The target is an archaeal PPC domain-containing protein.

Target sequence: MISDIEKNYIVVKLEKGDDVGESISQVLDDYGIFSGLIEYGIGMIRDLEVGYWNGKEYEKAKLQMPGEVVSFHGTISSNEPRLHIHTSVAISDHSVKGGHFFSGTADPLMEIHILRLEEVVLKRELNPNSGLKELTFD

Starting minibinder sequence: QRPLTKAEADALVDRLNDELAEARRVYYASGSQEDLREAQSVKEQLMAAARQQAPATLRYVEDLKLGRPPQ

Computed backbone of the complex, before any changes:
């Protein structure tokens, strides 16, 4: 994994075999990102695990073969869960599958653009009405 | 020494961002390994400053929420 910064814009290249979630978390620590946006990701992910919220729990699906990333974006919060990311990937027949991102491995690569927020503080708080840890502002 | 205030951390990061941009312009013009090492050194300083910026901002926001004078 390699990365660079211009003001509050961070560009990240994940290499083959890099865990996507762990690599993003390392970048957050490297650049002191407590709140931010995942503006986009492109490339390919294998062993992708995504979820669909059914009102009670996440129904998970796993895609073992590398998929072409069509969308990858979300928010970065100062408390757990730090990442809230939705993704979609195209498979070999060009059908698109996606959902709430849980895990995946870059293969052969991913390119991710992160915006660091310096003043806005993003947090996650359980809303008992939804059962979800919802975005709040501090 | 006390932790940096939000204003101090923000100002340090802003200065180091400008210094990094300048060190990179120098490297792109020269192509020298010495200038590359200087730009890398400034980037490392910026990353260290940015790590301090997050806790300073969180303290600042907490002081506002509690009605205390923010630092």
């Amino acid at each position: 994994m390699i990365s660079d910064i211009e003001k509050n814009y961070i560009v990240v290249k994940l290499e083959k075999g890099d865990d996507v979630g762990e690599s993003i978390s390392q970048v957050l620590d490297d650049y002191g990102i407590f709140s931010g946006l995942i503006e986009y990701g492109i490339g390919m992910i294998r062993d992708l695990e995504v979820g669909y919220w059914n009102g009670k729990e996440y129904e998970k699906a796993k895609l073992q073969m590398p998929g072409e990333v069509v969308s990858f974006h979300g928010t970065i919060s100062s408390n757990e869960p730090r990442l809230h990311i939705h993704t979609s990937v195209a498979i070999s027949d060009h059908s698109v599958k996606g959902g709430h991102f849980f895990s995946g491995t870059a293969d052969p690569l991913m390119e991710i653009h992160i915006l660091r927020l310096e003043e806005v503080v993003l947090k996650r708080e359980l809303n008992p009405n939804s059962g979800l840890k919802e975005l709040t502002f501090d | 020494q006390r932790p940096l205030t939000k204003a101090e951390a923000d100002a340090l990061v802003d200065r180091l961002n400008d210094e990094l941009a300048e060190a990179r312009r120098v490297y792109y013009a020269s192509g020298s390994q010495e200038d590359l090492r200087e730009a890398q050194s400034v980037k490392e300083q910026l990353m260290a400053a940015a790590r301090q910026q997050a806790p300073a901002t969180l303290r600042y926001v907490e002081d506002l929420k509690l009605g205390r004078p923010p630092q």

All structures and effects described here are computed rather than measured, with each outcome reflecting how a predictive model rates the interface.

## Candidate 1

Lys43→Arg changes a basic residue in the binder's second helix. The starting design has no reliable placement on the target, so its contacts are unknown. The candidate scores below it, and keeping the charge in a larger group leaves the placement unsettled.

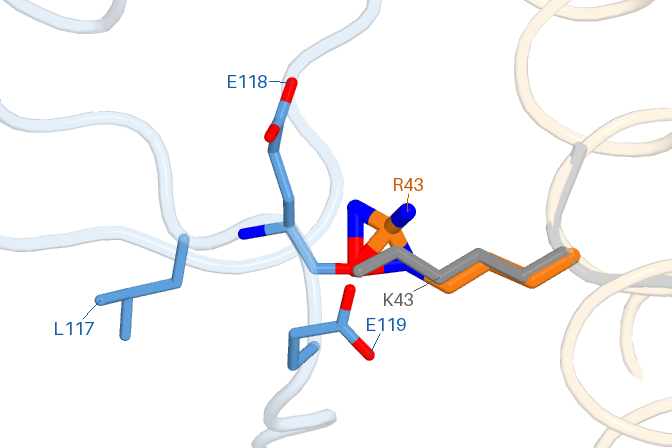
Lys43→Arg near target Leu117, Glu118 and Glu119, with the old binder overlaid on the new pose (old side chain gray, new orange, target residues blue). The close-ups each come from a single predicted structure, whose polar contacts are dashed; the text follows the consensus of the predictions, so the two can differ.

## Candidate 2

Lys6→Arg/Leu20→Ile/Leu46→Thr/Ala50→Leu alters both helices. Computed binding goes down. No dependable pose emerges, and the changes cannot be judged separately.

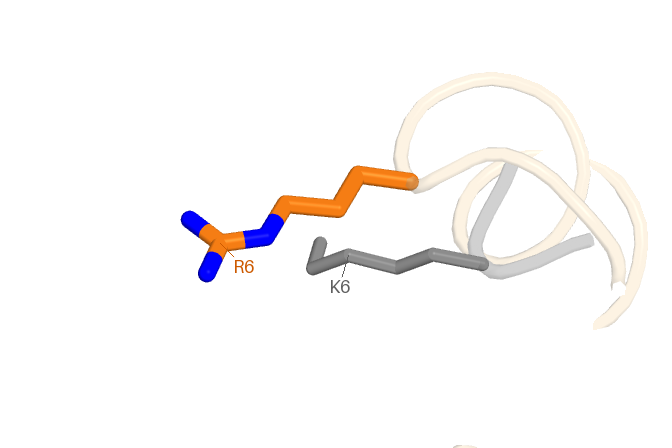
Lys6→Arg, with the old binder overlaid on the new pose and no target residue nearby.

## Candidate 3

Arg24→Met/Ala50→Val/Ala54→Tyr/Thr57→Trp removes a charge from the first helix and adds bulk to the second. The calculation disfavors the set, and the extra hydrophobic surface yields no definite docking site.

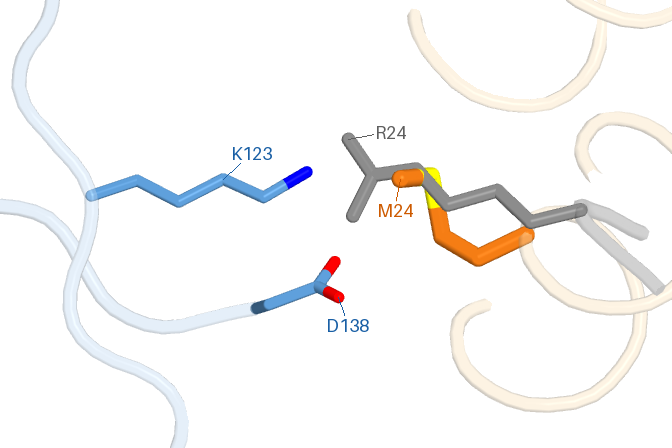
Arg24→Met near target Lys123 and Asp138, with the old binder overlaid on the new pose.

## Candidate 4

Leu46→Lys puts a charge in place of a hydrophobic side chain on the second helix. This is computed to be unfavorable, with no trustworthy contacts to explain why.

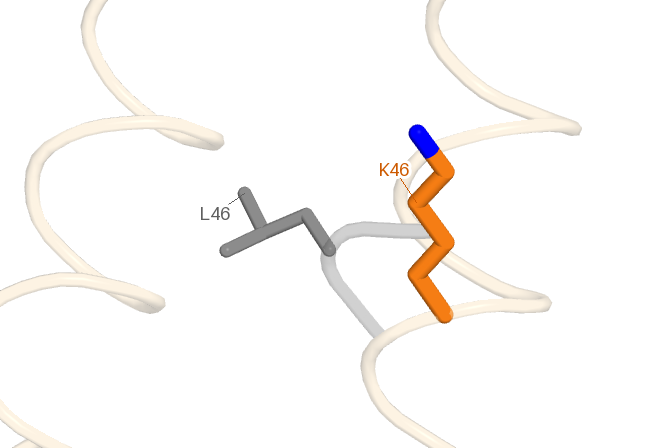
Leu46→Lys in an overlay of the two binders, with no target residue nearby.

## Candidate 5

Lys43→Asp reverses a charge. The candidate scores below the working design, still the starting sequence. Like arginine here, aspartate leaves the pose uncertain.

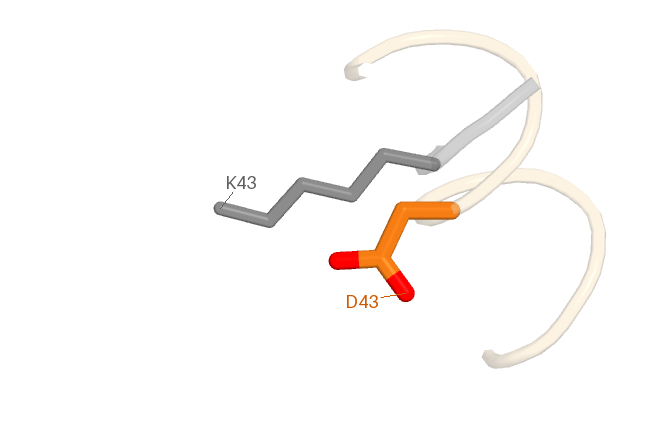
Lys43→Asp in overlay, with no target residue close enough to draw.

## Candidate 6

Lys6→Tyr/Leu58→Met adds a ring to the first helix and a more flexible side chain to the second. Computed binding falls, and the binder's position remains unresolved.

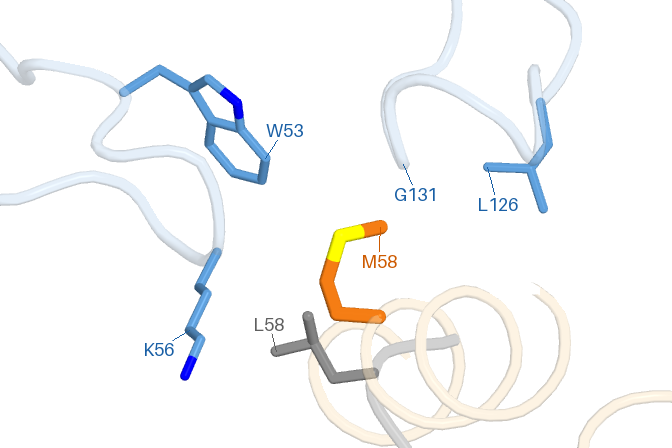
Leu58→Met in overlay, near target Trp53, Lys56, Leu126 and Gly131.

## Candidate 7

Leu20→Asp brings an acid into the first helix. It is disfavored by the calculation. Aspartate suits helices poorly and may disturb the fold, though no reliable complex is available to support this.

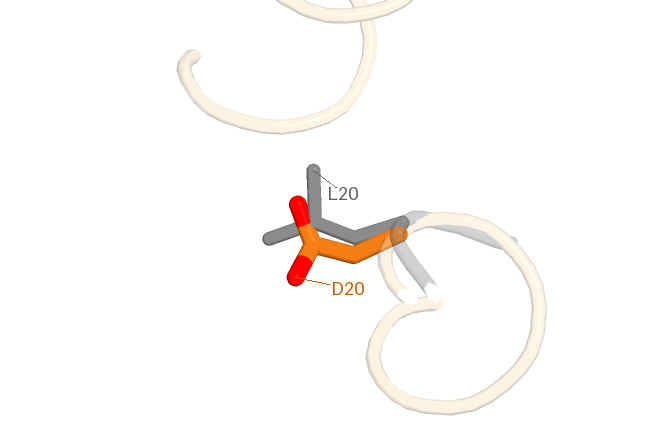
Leu20→Asp in overlay, with no target residue within range.

## Candidate 8

Lys6→Arg/Arg24→Gly keeps one positive charge on the first helix and removes another. The pair scores below the working design, again without settled contacts.

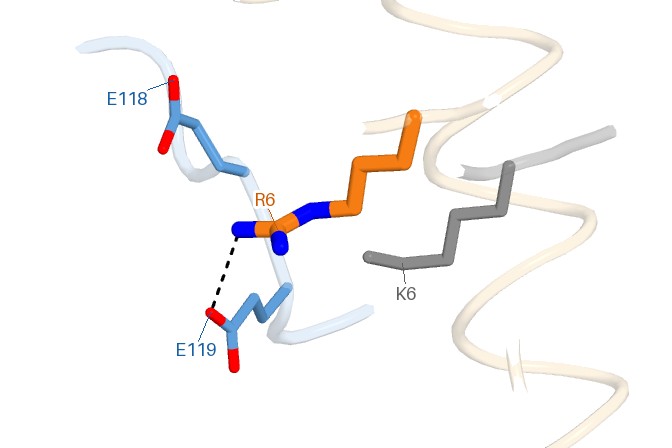
Lys6→Arg near target Glu118 and Glu119.

## Candidate 9

Met47→Lys/Thr57→Leu makes one second-helix position charged and another more hydrophobic. The combination is computed to be unfavorable, and its docking is too doubtful to interpret.

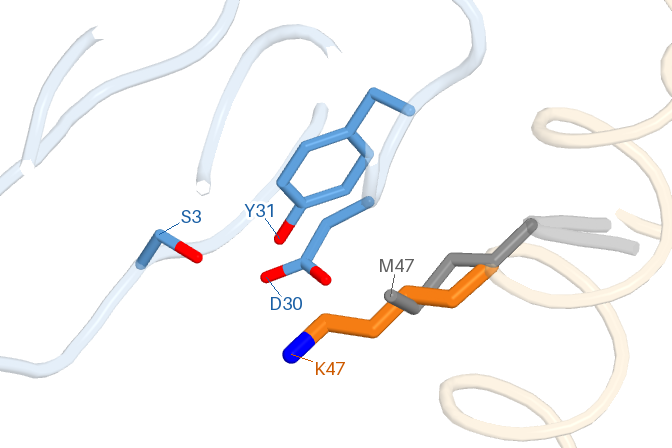
Met47→Lys near target Ser3, Asp30 and Tyr31.

## Candidate 10

Ala54→Tyr, previously part of candidate 3, now appears alone. Computed binding goes up sharply, and this becomes the working design. The binder takes a defined pose, with Tyr54 resting against target Phe34 and Ser78. The ring probably offers Phe34 a broad surface that helps locate the second helix, a benefit apparently masked by the other changes in candidate 3.

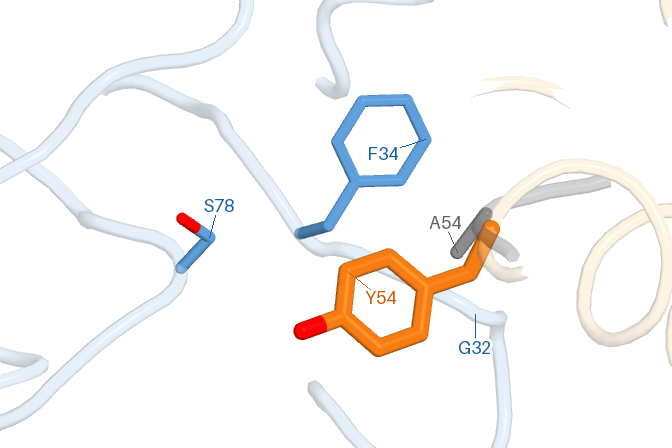
Ala54→Tyr beside target Gly32, Phe34 and Ser78.

## Candidate 11

Met47→Lys/Ala50→Phe/Thr57→His/Glu62→Arg spans the second helix. Beforehand, Met47 lies against target Asp30 and Tyr31, the Ala50 backbone hydrogen-bonds to target Arg116, Thr57 touches target Phe34, and Glu62 has no lasting partner. The candidate scores above the working design, and all four changes are carried forward.

Lys47 keeps methionine's neighbors and adds a salt bridge to Asp30. Phe50 retains the backbone bond and nestles against target Ile5, Tyr31 and Arg116. His57 shifts to target Glu119, hydrogen-bonding to its backbone, while Arg62 stays unengaged. Elsewhere, binder Asp14 no longer sits near the like charge of target Glu118, and binder Lys43 loses target Ser3 and Tyr31. Broader packing and better charge matching are plausible reasons, but no single change can be credited.

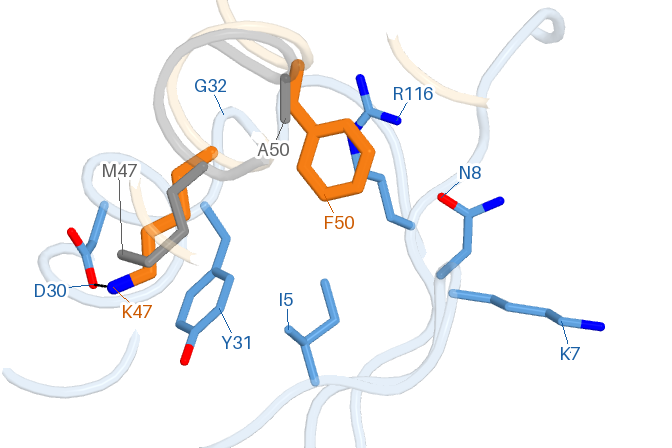
Ala50→Phe and Met47→Lys among target Ile5, Lys7, Asn8, Asp30, Tyr31, Gly32 and Arg116.

## Candidate 12

Tyr27→Trp/Lys47→Pro/Phe50→Ala/His57→Val replaces the three newly installed contact residues, along with Tyr27, a first-helix residue with no steady partner. Computed binding goes down.

Trp27 remains unengaged, Pro47 touches target Asp30 and Tyr31 without a salt bridge, and Ala50 reaches only target Gly32. Val57 meets target Phe34, Glu119 and Val121, while binder Arg51 loses its hydrogen bond to the target Asp30 backbone. Removing the ring and placing proline in a helix may both contribute.

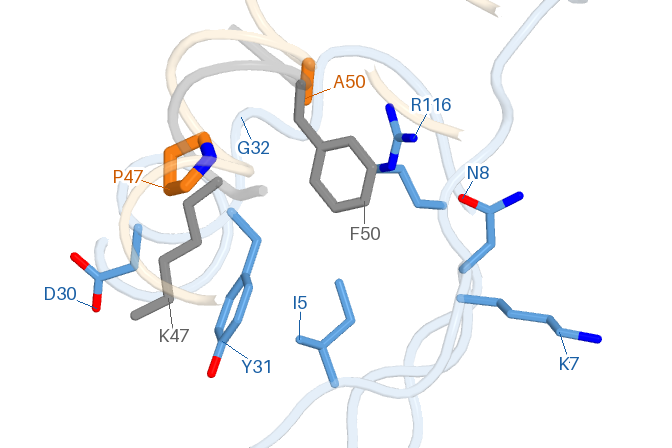
Phe50→Ala and Lys47→Pro near target Ile5, Asp30, Tyr31, Gly32 and Arg116.

## Candidate 13

Asn17→Trp enlarges a first-helix residue that only grazes target Lys7. The calculation strongly disfavors it. Trp17 lies against target Ile5 and Lys7, but hydrogen bonds vanish between the binder's Phe50 backbone and target Arg116, and between binder Gln53 and target Glu118. The indole may gain its contacts by levering the second helix out of position.

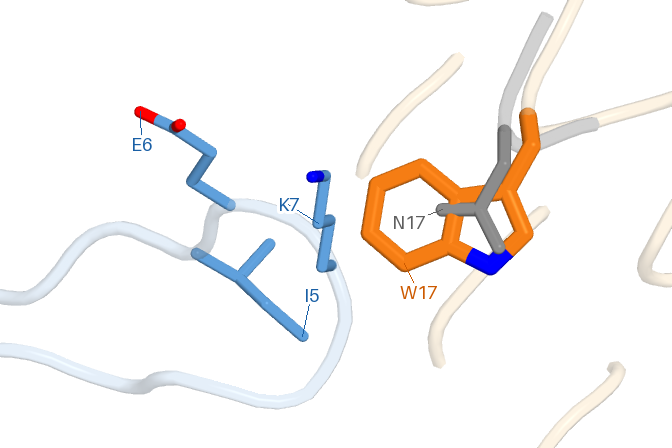
Asn17→Trp beside target Ile5, Glu6 and Lys7.

## Candidate 14

Tyr54→Ala removes the ring that lies on target Phe34, restoring the starting residue. The candidate scores above the working design and replaces it.

Ala54 fits against target Gly32 and Phe34. Binder His57 and Leu58 now also reach Phe34, and binder Arg51 leans on target Asp30, although Gln53 loses its bond to target Glu118. The small side chain probably lets the helix settle closer. Tyrosine helps establish a pose in the starting sequence, but seems to become an obstacle once other contacts hold the binder.

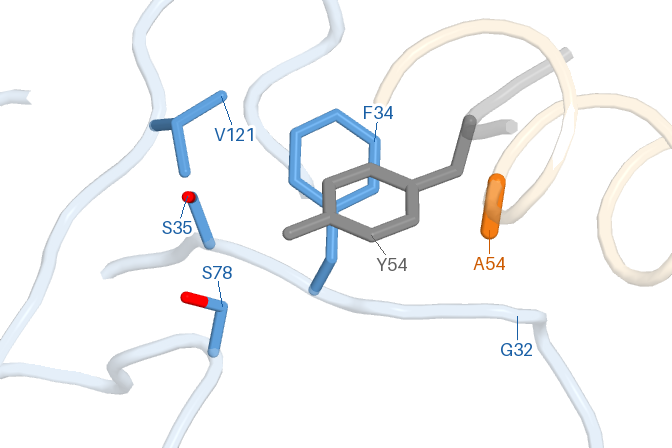
Tyr54→Ala near target Gly32, Phe34, Ser35, Ser78 and Val121.

## Candidate 15

Phe50→Trp/Ala54→Leu enlarges two residues, the first facing target Ile5, Tyr31 and Arg116, the second target Gly32 and Phe34. Computed binding drops steeply.

Trp50 adds target Ile10, binder Leu46 reaches target Ile5, and the Gln53 bond returns. However, Leu54 loses Gly32, the packing just gained by Arg51, His57 and Leu58 disappears, and binder Asp10 approaches the like-charged target Glu118. Bulk at either or both positions probably props the helix away.

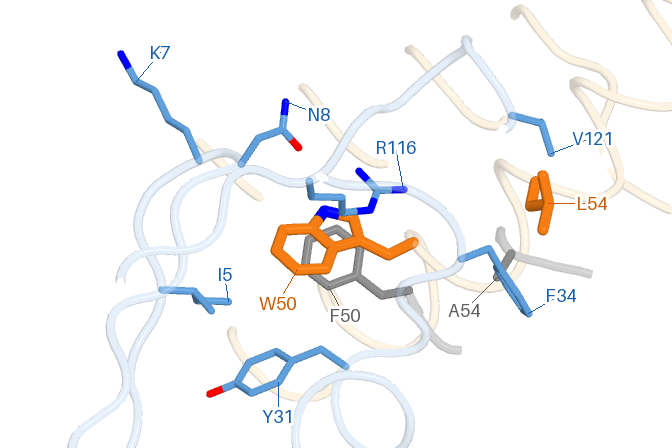
Phe50→Trp/Ala54→Leu near target Ile5, Tyr31, Phe34, Arg116 and Val121.

## Candidate 16

Leu20→Val/Arg51→Glu changes a leucine with no persistent target contact and an arginine that lies along target Asp30, hydrogen-bonded to its backbone. The pair scores far below the working design.

Val20 is likewise unengaged, Glu51 merely brushes target Asp29 and Gly32, and binder Val61 loses target Val121. A glutamate side chain cannot donate arginine's hydrogen bond and is probably repelled by the two aspartates, though Val20 may share responsibility.

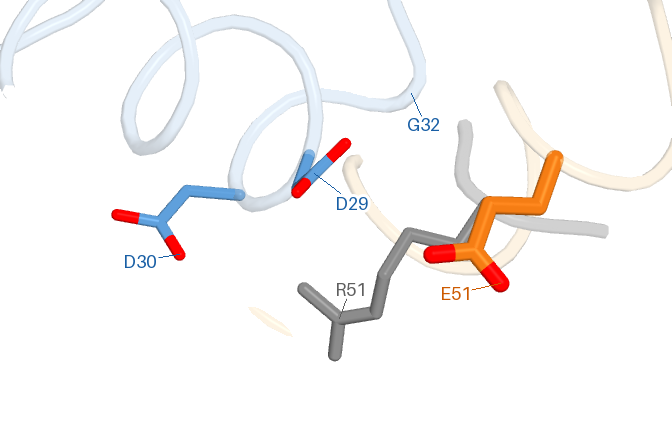
Arg51→Glu beside target Asp29, Asp30 and Gly32.

## Candidate 17

Lys47→Tyr replaces a side chain that now touches target Asp30 and Tyr31 without its earlier salt bridge. The change is computed to be highly unfavorable. Tyr47 contacts target Ile5 and Tyr31 and hydrogen-bonds to the latter, but it leaves Asp30, and binder Val61 again loses target Val121. A flexible, positive chain seems to suit this acidic edge better than a rigid ring.

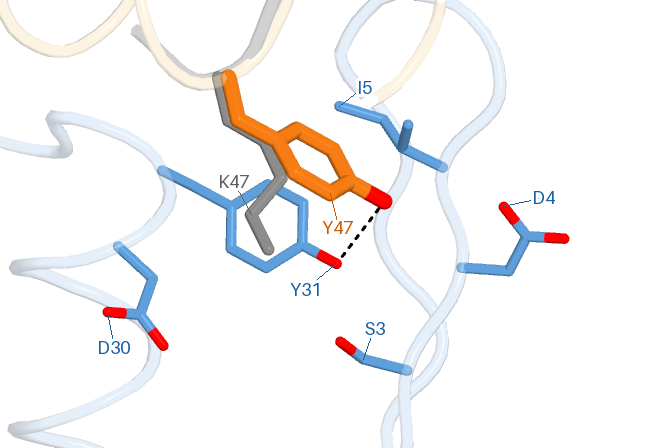
Lys47→Tyr among target Ser3, Asp4, Ile5, Asp30 and Tyr31.

## Candidate 18

Lys47→Trp/Phe50→Glu changes both residues that rest on target Tyr31. Computed binding falls sharply, and the binder can no longer be placed reliably. Likely causes are a charge on the largely nonpolar patch around target Ile5 and Tyr31, another bulky ring at binder position 47, or both.

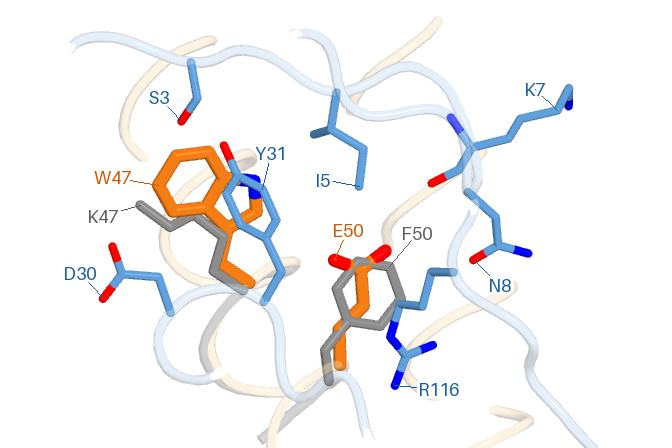
Lys47→Trp/Phe50→Glu overlaid on the earlier design's pose, near target Ile5, Asp30, Tyr31 and Arg116.

## Candidate 19

Asp10→Asn/His57→Thr neutralizes a first-helix residue lacking a steady partner and replaces a histidine that touches target Phe34 and Glu119, bonding to the latter's backbone. The calculation favors the pair, and both changes are kept.

Asn10 lightly touches Glu119, Thr57 retains only Phe34, and binder Gln53 regains its hydrogen bond to target Glu118. That bond also appears in strongly disfavored candidates, so it is an incomplete explanation. Removing a negative charge near the two target glutamates may help, but neither change is tested alone.

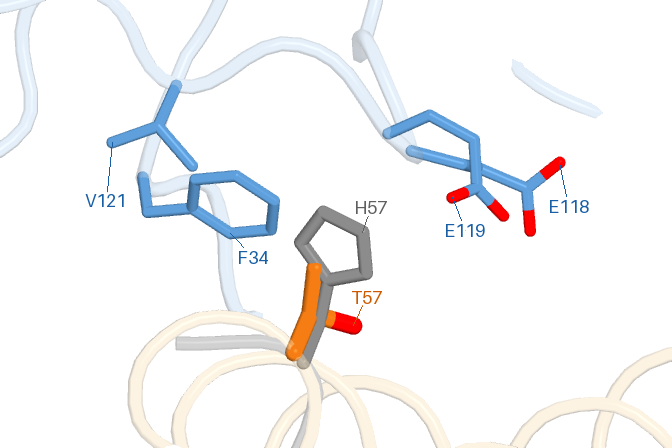
His57→Thr near target Phe34, Glu118, Glu119 and Val121.

## The resulting design

Candidate 19 is the best overall, scoring far above the start with a confidently predicted interface. Its net changes are Asp10→Asn/Met47→Lys/Ala50→Phe/Glu62→Arg.

Final sequence: QRPLTKAEANALVDRLNDELAEARRVYYASGSQEDLREAQSVKEQLKAAFRQQAPATLRYVRDLKLGRPPQ

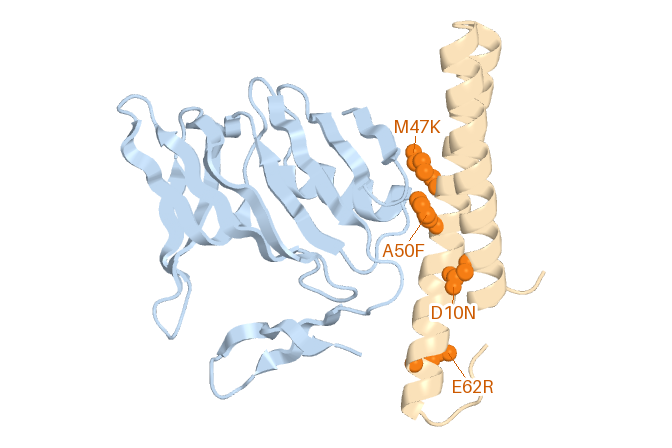
The final complex, with the target pale blue, the binder pale orange and side chains that differ from the start as orange spheres.

The predictions favor a second helix lying close along the target. At one end, they prefer a flexible, positive Lys47 and a hydrogen-bonding Arg51 beside target Asp30, with the aromatic Phe50 against target Ile5, Tyr31 and Arg116. With these present, a small Ala54 is favored, joining Thr57 and Leu58 around target Phe34, while the aliphatic Leu58 and Val61 cover target Val121.

Polar contacts surround this core. Binder Gln53 hydrogen-bonds to target Arg116 and Glu118, and modelled salt bridges link binder Lys6 to target Glu119, Arg24 and Lys43 to target Asp4, and Lys65 to target Asp138.

On the binder, the predictions clearly disfavor tryptophan at 17 and tyrosine at 47. Combined changes also argue against acids at 50 or 51, proline at 47, and enlarging Phe50 and Ala54 together. They favor side chains that keep the whole helix seated over larger ones that add a local contact at their neighbors' expense.